# Substitutions in a nanobody against a DUF86 domain-containing protein

A lone arginine stands among aspartates and hydrophobic side chains at a mostly helical site on the target, a DUF86 domain-containing protein from Myceligenerans sp. TRM 65318.

Target sequence: MTDIRQALTEKYGERTVTSLDDFLEHTGMAARLVAVGRDRFFADEFVMLAAEAVAIRLGESINRMDKNFLGDHGHLGLRPILSARHVIAHGYDIIDHEVLWDAYTNDLPPIASAVRRLLDVPEPESATAATLPTS

Starting nanobody: DVQLVESGGGVVQPGGSLRLSCVASGYDVGDAAHGWYRQAPGKEREKVAHIRFSGSTDYADSAKGRFTISRDESKNTVYLQMNSLRPEDTAAYYCRAASFFGISSYWGQGTLVTVSS

The two are predicted to dock like this:
């Protein structure tokens, strides 16, 4: 059923719904990146660069959403991700990869599940090791 | 400006308890992950406790069962309750905040804990 998507589109605009879809797509990428295992996540510079890029895109997806949507749906847990993006704009730091790994493995999955429930989208099948290019 | 100010350290006898406080300003504690770290003289700094955005926690083996990290969003403060203290817990204790994904992080100036007879 697409009733939820149509209602969200009518209330908050199409951009919010497509941004929610983009958000979920990038959470899928994050899951695949951590599925390579901790050792490869920290050792493979391309995996790490991809993980950093995905983190930025997750924040950008939320930034494109309607402000009233974000206010009405605080229970999804999107605000800390958006707030992290704003901190980047004011300070230049090297991303802490231990925190990135912990966020992808422990904090992001429940947020992704909450967004899937909102959109009435089934949970993805079990993640397997990603077929990423080896360097 | 982000600031973290630790307090609650002091001198305590073995078996005693202390509660450390980390008052945050410039951000909401609910928007960051937090950890307590310690550094004893001549040793490397080590993480003892961590609290995630969700509120779930992790502890170093040396702290499990004795230390509890918590946060109070209404006071914008992170706590470390330390029970059954031992002389080897003697160290400078530091609060750390990290934004989601670790894009930036901040340290407090530390508070000293001394456990001795």
């Amino acid at each position: 059923m697409t009733d939820i998507r149509q209602a969200l589109t009518e209330k908050y605009g199409e951009r919010t719904v497509t941004s929610l879809d983009d958000f979920l797509e990038h959470t899928g990428m994050a899951a695949r990146l951590v599925a390579v295992g901790r050792d490869r996540f920290f050792a493979d510079e391309f995996v790490m660069l991809a993980a950093e890029a995905v983190a930025i895109r997750l924040g950008e997806s939320i930034n494109r959403m309607d402000k009233n949507f974000l206010g009405d749906h605080g229970h999804l847990g999107l605000r800390p991700i958006l707030s992290a993006r704003h901190v980047i704009a004011h300070g230049y730091d090297i991303i802490d990869h231990e925190v990135l790994w912990d966020a992808y493995t422990n904090d992001l999955p429940p947020i992704a599940s909450a967004v899937r429930r909102l959109l009435d989208v089934p949970e993805p099948e079990s993640a397997t090791a990603a077929t990423l290019p080896t360097s | 400006d982000v600031q973290l100010v630790e307090s609650g350290g002091g001198v305590v006898q073995p078996g005693g308890s202390l509660r450390l406080s980390c008052v945050a300003s410039g951000y909401d504690v609910g928007d960051a992950a937090h950890g307590w770290y310690r550094q004893a003289p001549g040793k490397e700094r080590e993480k003892v406790a961590h609290i995630r955005f969700s509120g779930s926690t992790d502890y170093a083996d040396s702290a499990k069962g004795r230390f509890t990290i918590s946060r109070d969003e209404s006071k914008n403060t992170v706590y470390l309750q330390m029970n059954s203290l031992r002389p080897e817990d003697t160290a400078a204790y530091y609060c750390r905040a990290a934004s989601f994904f670790g894009i930036s992080s901040y340290w407090g100036q530390g508070t000293l804990v001394t456990v001795s007879s």

All structures here are computer models, and all effects on binding are predicted from them rather than measured. Residues are numbered sequentially along each chain, not by an antibody scheme.

At the start, the binder's CDR3 sets Phe100 and Phe101 against the target's hydrophobic residues. Around them, binder Asp28 and Asp31 form salt bridges with target Arg79, while binder Arg52 and Arg96 pair with aspartates.

## R52L, S99K and G102R

Combining R52L in CDR2 with S99K and G102R in CDR3 gives a large predicted loss. Originally, binder Arg52 pairs with target Asp102, Ser99 rests on target Ala84, and Gly102 shares a backbone hydrogen bond with target Asp96. The variant cannot be placed reliably, and no single substitution can be blamed.

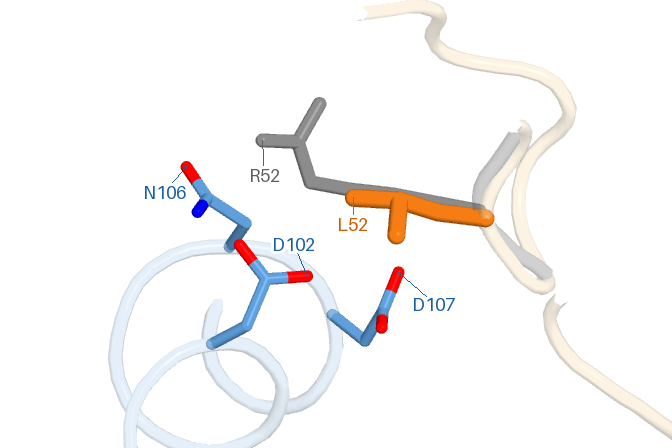
R52L laid onto the earlier pose near target Asp102, Asn106 and Asp107, with the old side chain gray, the new one orange and target residues blue. In every panel, a dashed line is a polar contact in that particular model; the text follows the consensus of the predictions, so the two can differ.

## I103L

I103L in CDR3 leaves predicted binding about the same. Isoleucine lies against target Ala84 and Ile88, whereas leucine meets Ile95. One hydrophobic contact seems to stand in for another, and the starting sequence remains the working design.

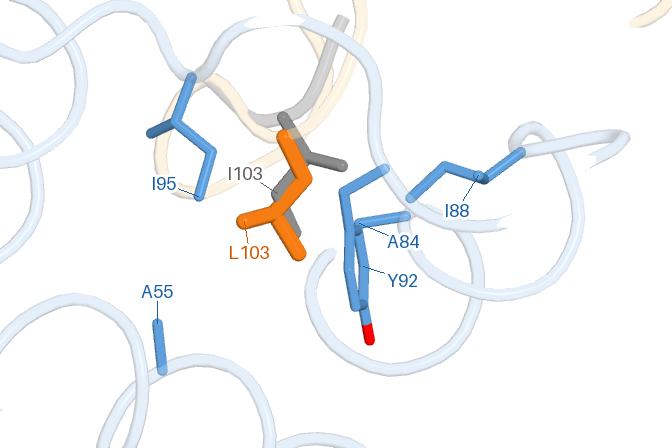
I103L beside target Ala84, Ile88 and Ile95.

## D31P, R52Y and S99R

With D31P, R52Y and S99R, one in each CDR, the modelled interface deteriorates sharply. The binder loses charges that pair with target Arg79 and Asp102, and gains a long side chain where serine meets target Ala84. Any of these could matter, but no dependable binding geometry emerges.

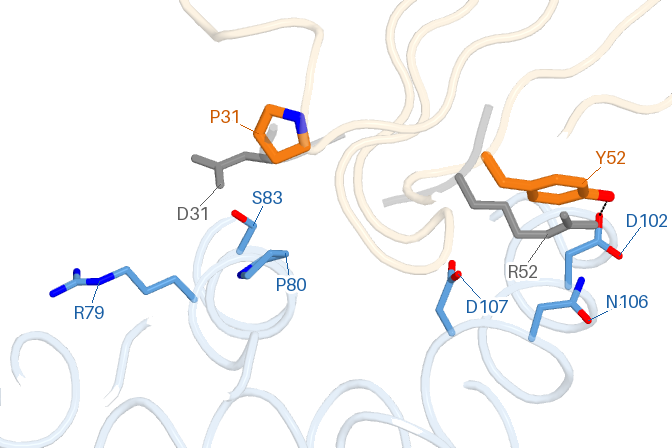
R52Y and D31P with target Arg79, Asp102 and Asp107.

## R96I

The R96I variant is predicted to bind far more weakly. Binder Arg96, at the base of CDR3, forms a salt bridge with target Asp96, which the short, uncharged isoleucine cannot make. That is a plausible cause, although the variant's placement is uncertain.

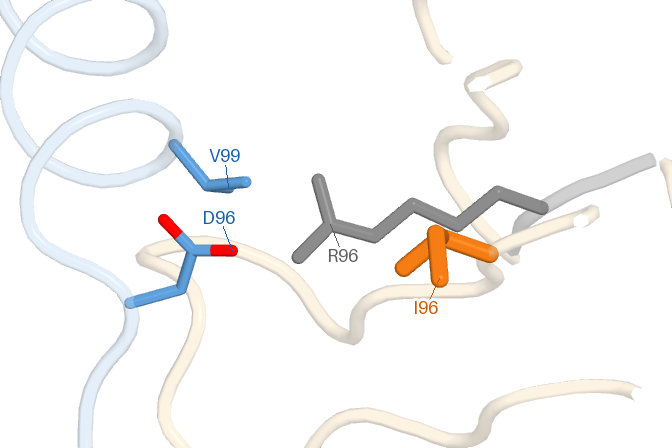
R96I near target Asp96 and Val99.

## F101T

The predicted effect of F101T in CDR3 is negative. Phenylalanine reaches target Ala55, Leu58, Ile81, Leu100, Ala103 and Tyr104, while threonine manages only Ala55 and Ala84. The binder's neighbouring Phe100 also changes partners. In this setting, the small polar side chain probably covers the hydrophobic patch less well.

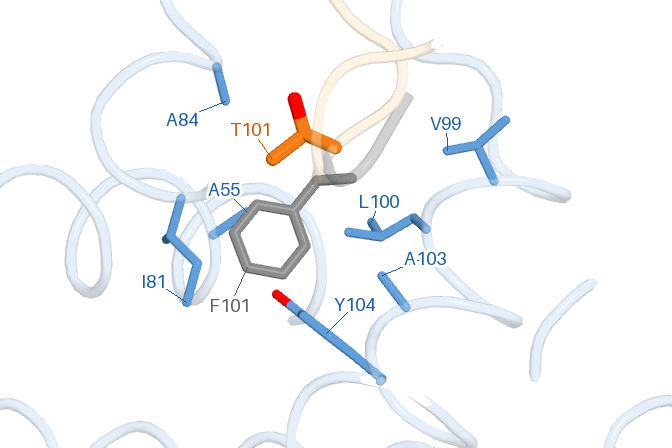
F101T among target Ala55, Ala84, Leu100 and Tyr104.

## F101L

F101L brings a large predicted loss. Leucine keeps the hydrophobic character but lacks the flat ring, and the complex has no reliable arrangement. The contacts do not explain why it fares worse than threonine.

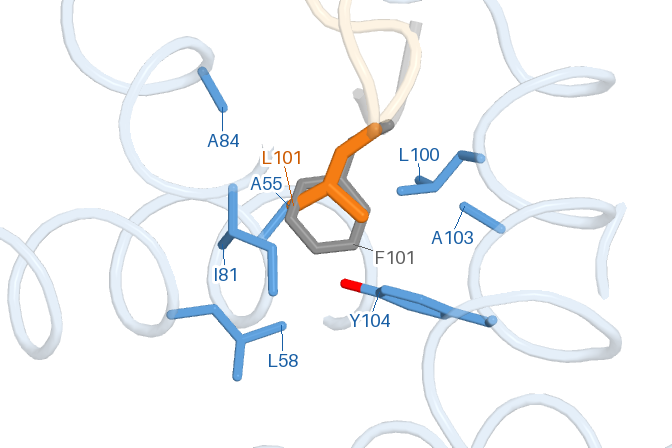
F101L among target Ala55, Leu58, Ile81 and Tyr104.

## G102W

G102W in CDR3 has a strongly negative predicted effect. The glycine backbone hydrogen-bonds to that of target Asp96, and a bulky indole may be incompatible with this close approach. There is no trustworthy model of the new contacts to confirm it.

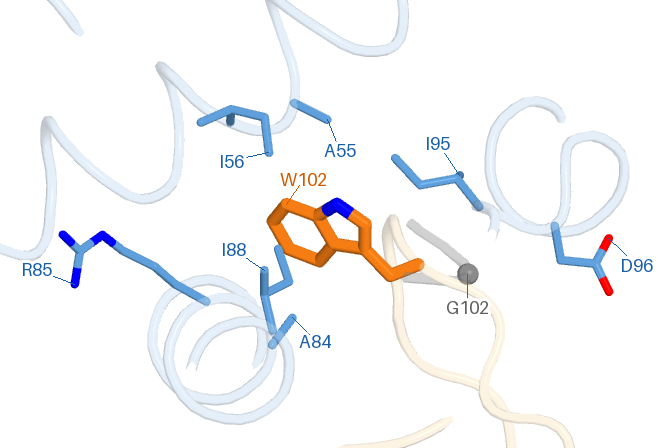
G102W laid onto the earlier pose near target Ala84, Ile88, Ile95 and Asp96.

## I103G

I103G produces a predicted gain. Isoleucine's packing against target Ala84 and Ile88 disappears, and glycine only grazes Val87, Ile94 and Ile95. Binder Phe101 picks up target Ile88, though it leaves Ala103. Removing the side chain may let CDR3 settle more comfortably. Gly103 enters the working design.

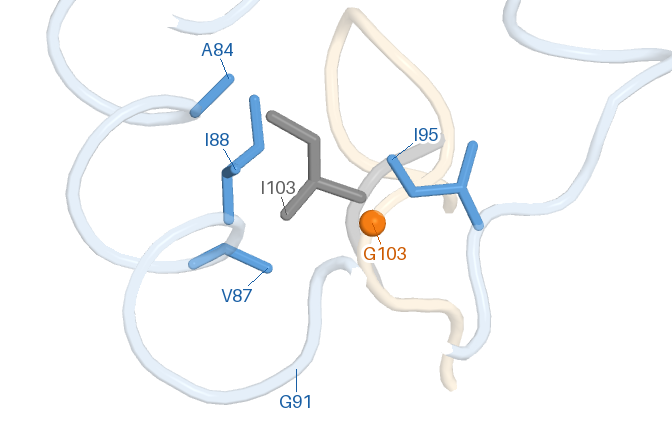
I103G beside target Ala84, Val87, Ile88 and Ile95.

## F53P

F53P in CDR2 makes no appreciable predicted difference. Proline keeps the contact with target Pro80 and gives up the one with Asp107, suggesting that the aromatic ring is dispensable here. The working design retains Phe53.

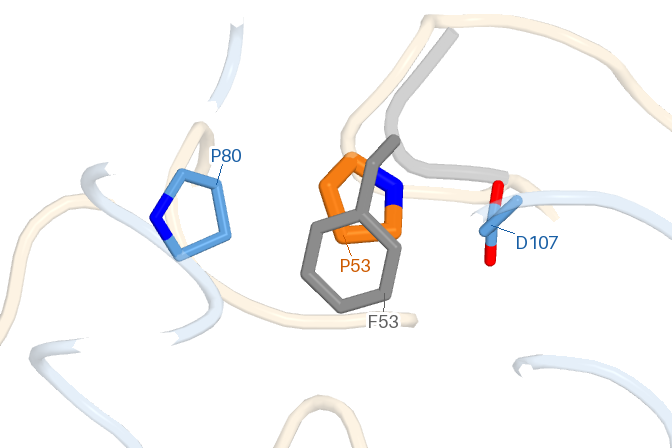
F53P with target Pro80 and Asp107.

## S56R

The modelled interface deteriorates greatly with S56R in CDR2. Neither serine nor arginine holds a steady contact with the target. Elsewhere, binder Arg52 gains a salt bridge with target Asp107 and binder Ala98 leaves target Val99, but these shifts do not explain so large a loss.

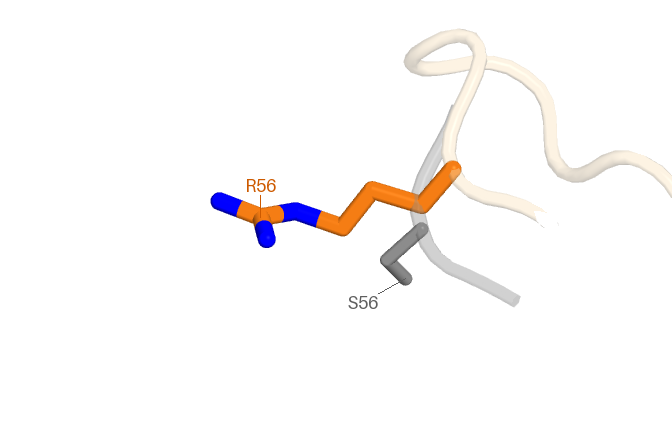
S56R, with no target residue close enough to be drawn.

## S99W

S99W in CDR3 is predicted to weaken binding severely. The serine sits lightly against target Ala84 and Val99, possibly with too little room for tryptophan. The variant finds no convincing position on the target.

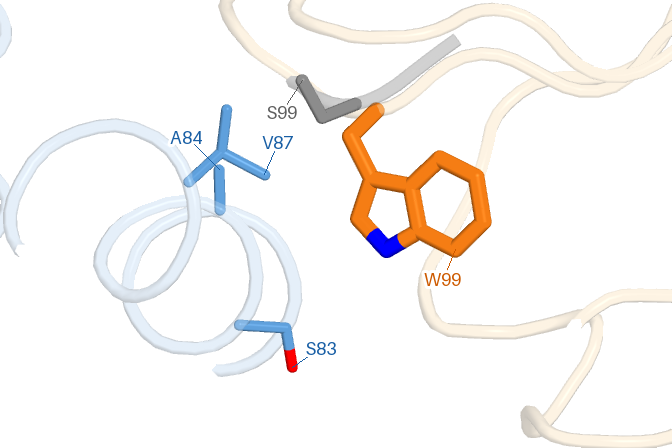
S99W near target Ser83, Ala84 and Val87.

## S54G, F101N and G103S

Together, S54G in CDR2 and F101N and G103S in CDR3 are predicted to be roughly neutral. Binder positions 54 and 103 stay in marginal contact, while Asn101 merely brushes the patch that phenylalanine covers. The contacts do not explain why losing the ring is tolerated here. The working design is unchanged.

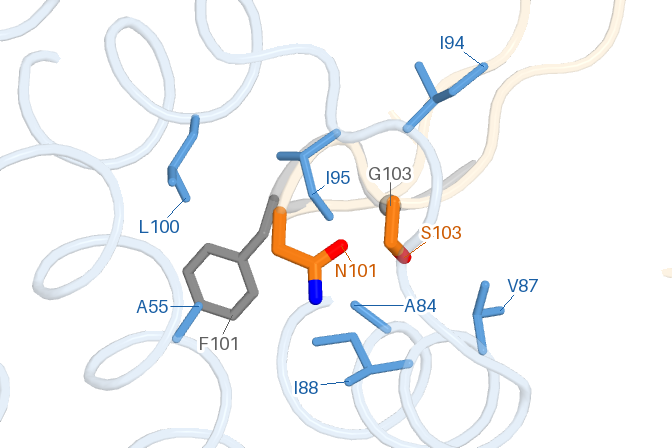
F101N and G103S with target Ala55, Val87, Ile95 and Leu100.

## F53P, S56R and S104A

The modelled interface improves when F53P and S56R in CDR2 accompany S104A in CDR3. Binder Arg56 now forms salt bridges with target Asp102 and Asp107 and lies against Asn106, while binder Arg52 switches from Asp102 to Asp107. The new Pro53 and Ala104 preserve contacts with target Pro80 and Val87, respectively.

Proline may shape CDR2 so that Arg56 reaches the acidic patch, which it misses as a lone substitution, but the individual contributions are not isolated. All three join the working design.

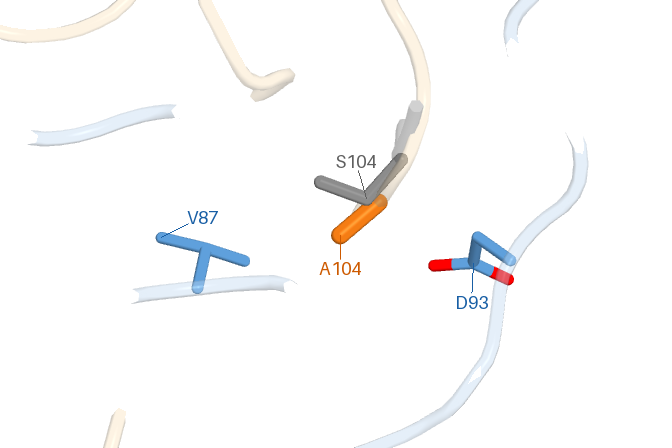
S104A beside target Val87 and Asp93.

## F101W

With F101W, the nanobody is predicted to bind more tightly. Tryptophan retains target Ala55, Leu100, Ala103 and Tyr104, along with a backbone hydrogen bond to Asp96, and exchanges Ile81 for Leu58 and Ile95. Its broader ring probably fills this hydrophobic patch more fully. Trp101 is carried forward.

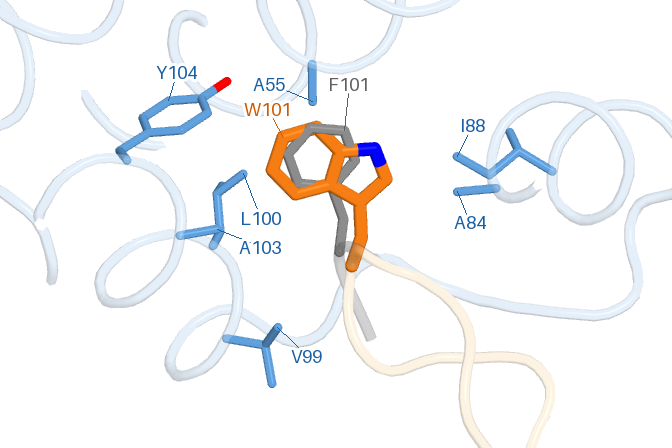
F101W among target Ala55, Leu100, Ala103 and Tyr104.

## G103I

Restoring isoleucine through G103I gives a predicted loss. Glycine hardly reaches target Asp93 and Ile94, whereas isoleucine presses against Val87, Ile88, Ile94 and Ile95. More contact need not mean a better fit: as with the opposite substitution, the loop seems to prefer glycine's small size or flexibility.

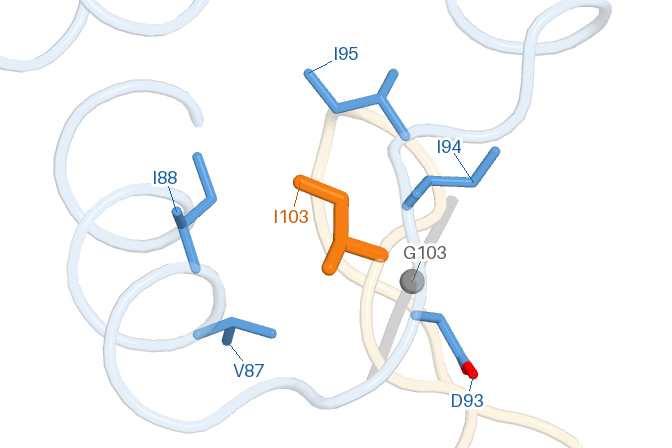
G103I beside target Val87, Ile88, Ile94 and Ile95.

## W101F, G103I and A104S

W101F, G103I and A104S return CDR3 to its starting sequence, and the predicted effect is negative. Binder Phe101 trades target Ile95 for Ile81, Ile103 takes up target Ile95, and Ser104 only skims target Val87. The result agrees with the single substitutions at 101 and 103, but leaves serine's share unknown.

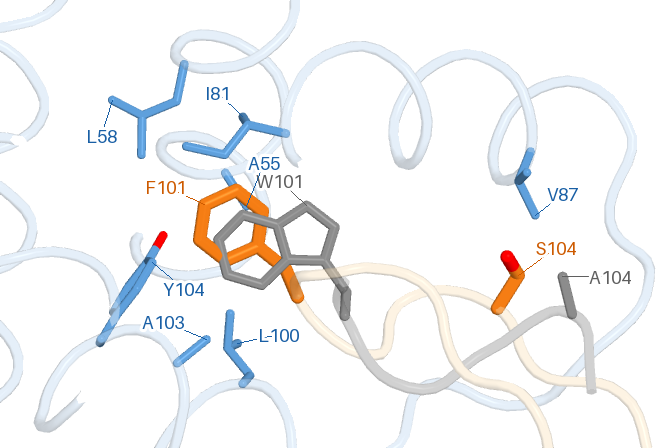
W101F and A104S with target Ala55, Ile81, Val87 and Tyr104.

## P53H

The P53H variant is predicted to bind more weakly. Both side chains rest on target Pro80, so the contacts offer no explanation. Proline's restricted backbone may be useful in a CDR2 that carries Arg56, and it stays in the working design.

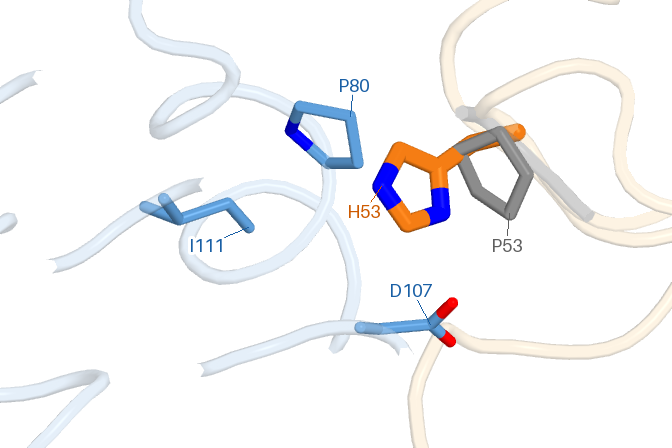
P53H near target Pro80, Asp107 and Ile111.

## P53H, G103I and A104S

A large predicted loss follows from combining P53H, G103I and A104S. Binder His53 adds contact with target Asp107, Ile103 lies against target Val87 and Asp93 through Ile95, and Ser104 retains little contact with Val87. Binder Trp101 also loses its backbone hydrogen bond to target Asp96. The first two substitutions are each unfavorable alone, and their costs may accumulate.

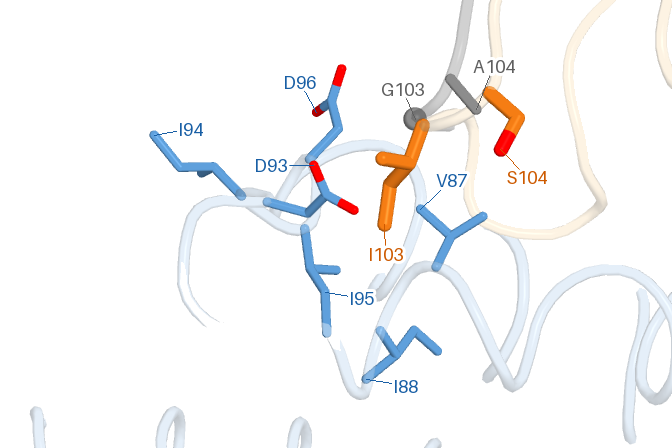
G103I and A104S with target Val87, Asp93, Ile95 and Asp96.

## The design with F53P, S56R, F101W, I103G and S104A

The best design overall carries these five substitutions. Its interface is modelled with confidence, and it shows a large predicted gain over the start.

Final nanobody: DVQLVESGGGVVQPGGSLRLSCVASGYDVGDAAHGWYRQAPGKEREKVAHIRPSGRTDYADSAKGRFTISRDESKNTVYLQMNSLRPEDTAAYYCRAASFWGGASYWGQGTLVTVSS

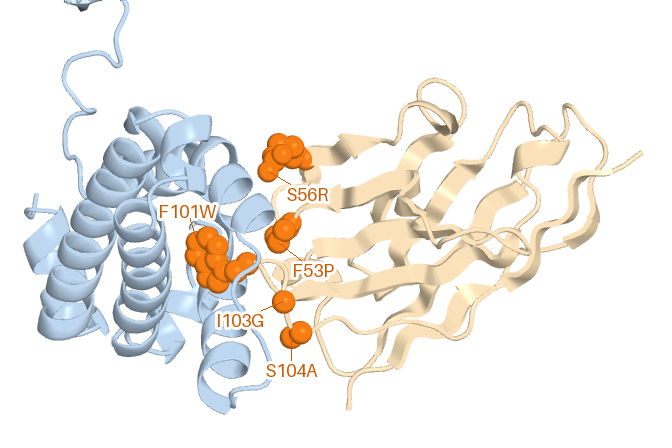
The whole final complex, with the target pale blue, the binder pale orange and side chains that differ from the start as orange spheres.

## What this target wants from a binder

The predictions favor an aromatic centre in CDR3. Tryptophan is the best residue tried at binder position 101, spanning the patch around target Ala55, Leu58, Leu100 and Tyr104. Beside it, binder Phe100, which is never varied, covers target Pro80, Ile81 and Ala103. Small binder residues flank these rings: Ser99, Gly102, Gly103 and Ala104.

Around that centre, the favored design matches the target's charges. Binder Asp31 pairs with target Arg79, while binder Arg52 and Arg56 engage the patch formed by target Asp102 and Asp107. Arg56 is favored only in the company of Pro53 and Ala104.

The predictions argue against tryptophan at binder positions 99 and 102, isoleucine at 103, histidine in place of Pro53, and threonine or leucine at 101. They also favor keeping binder Arg96, whose replacement by isoleucine is costly in the starting design, even though its salt bridge is not a steady feature of the final interface.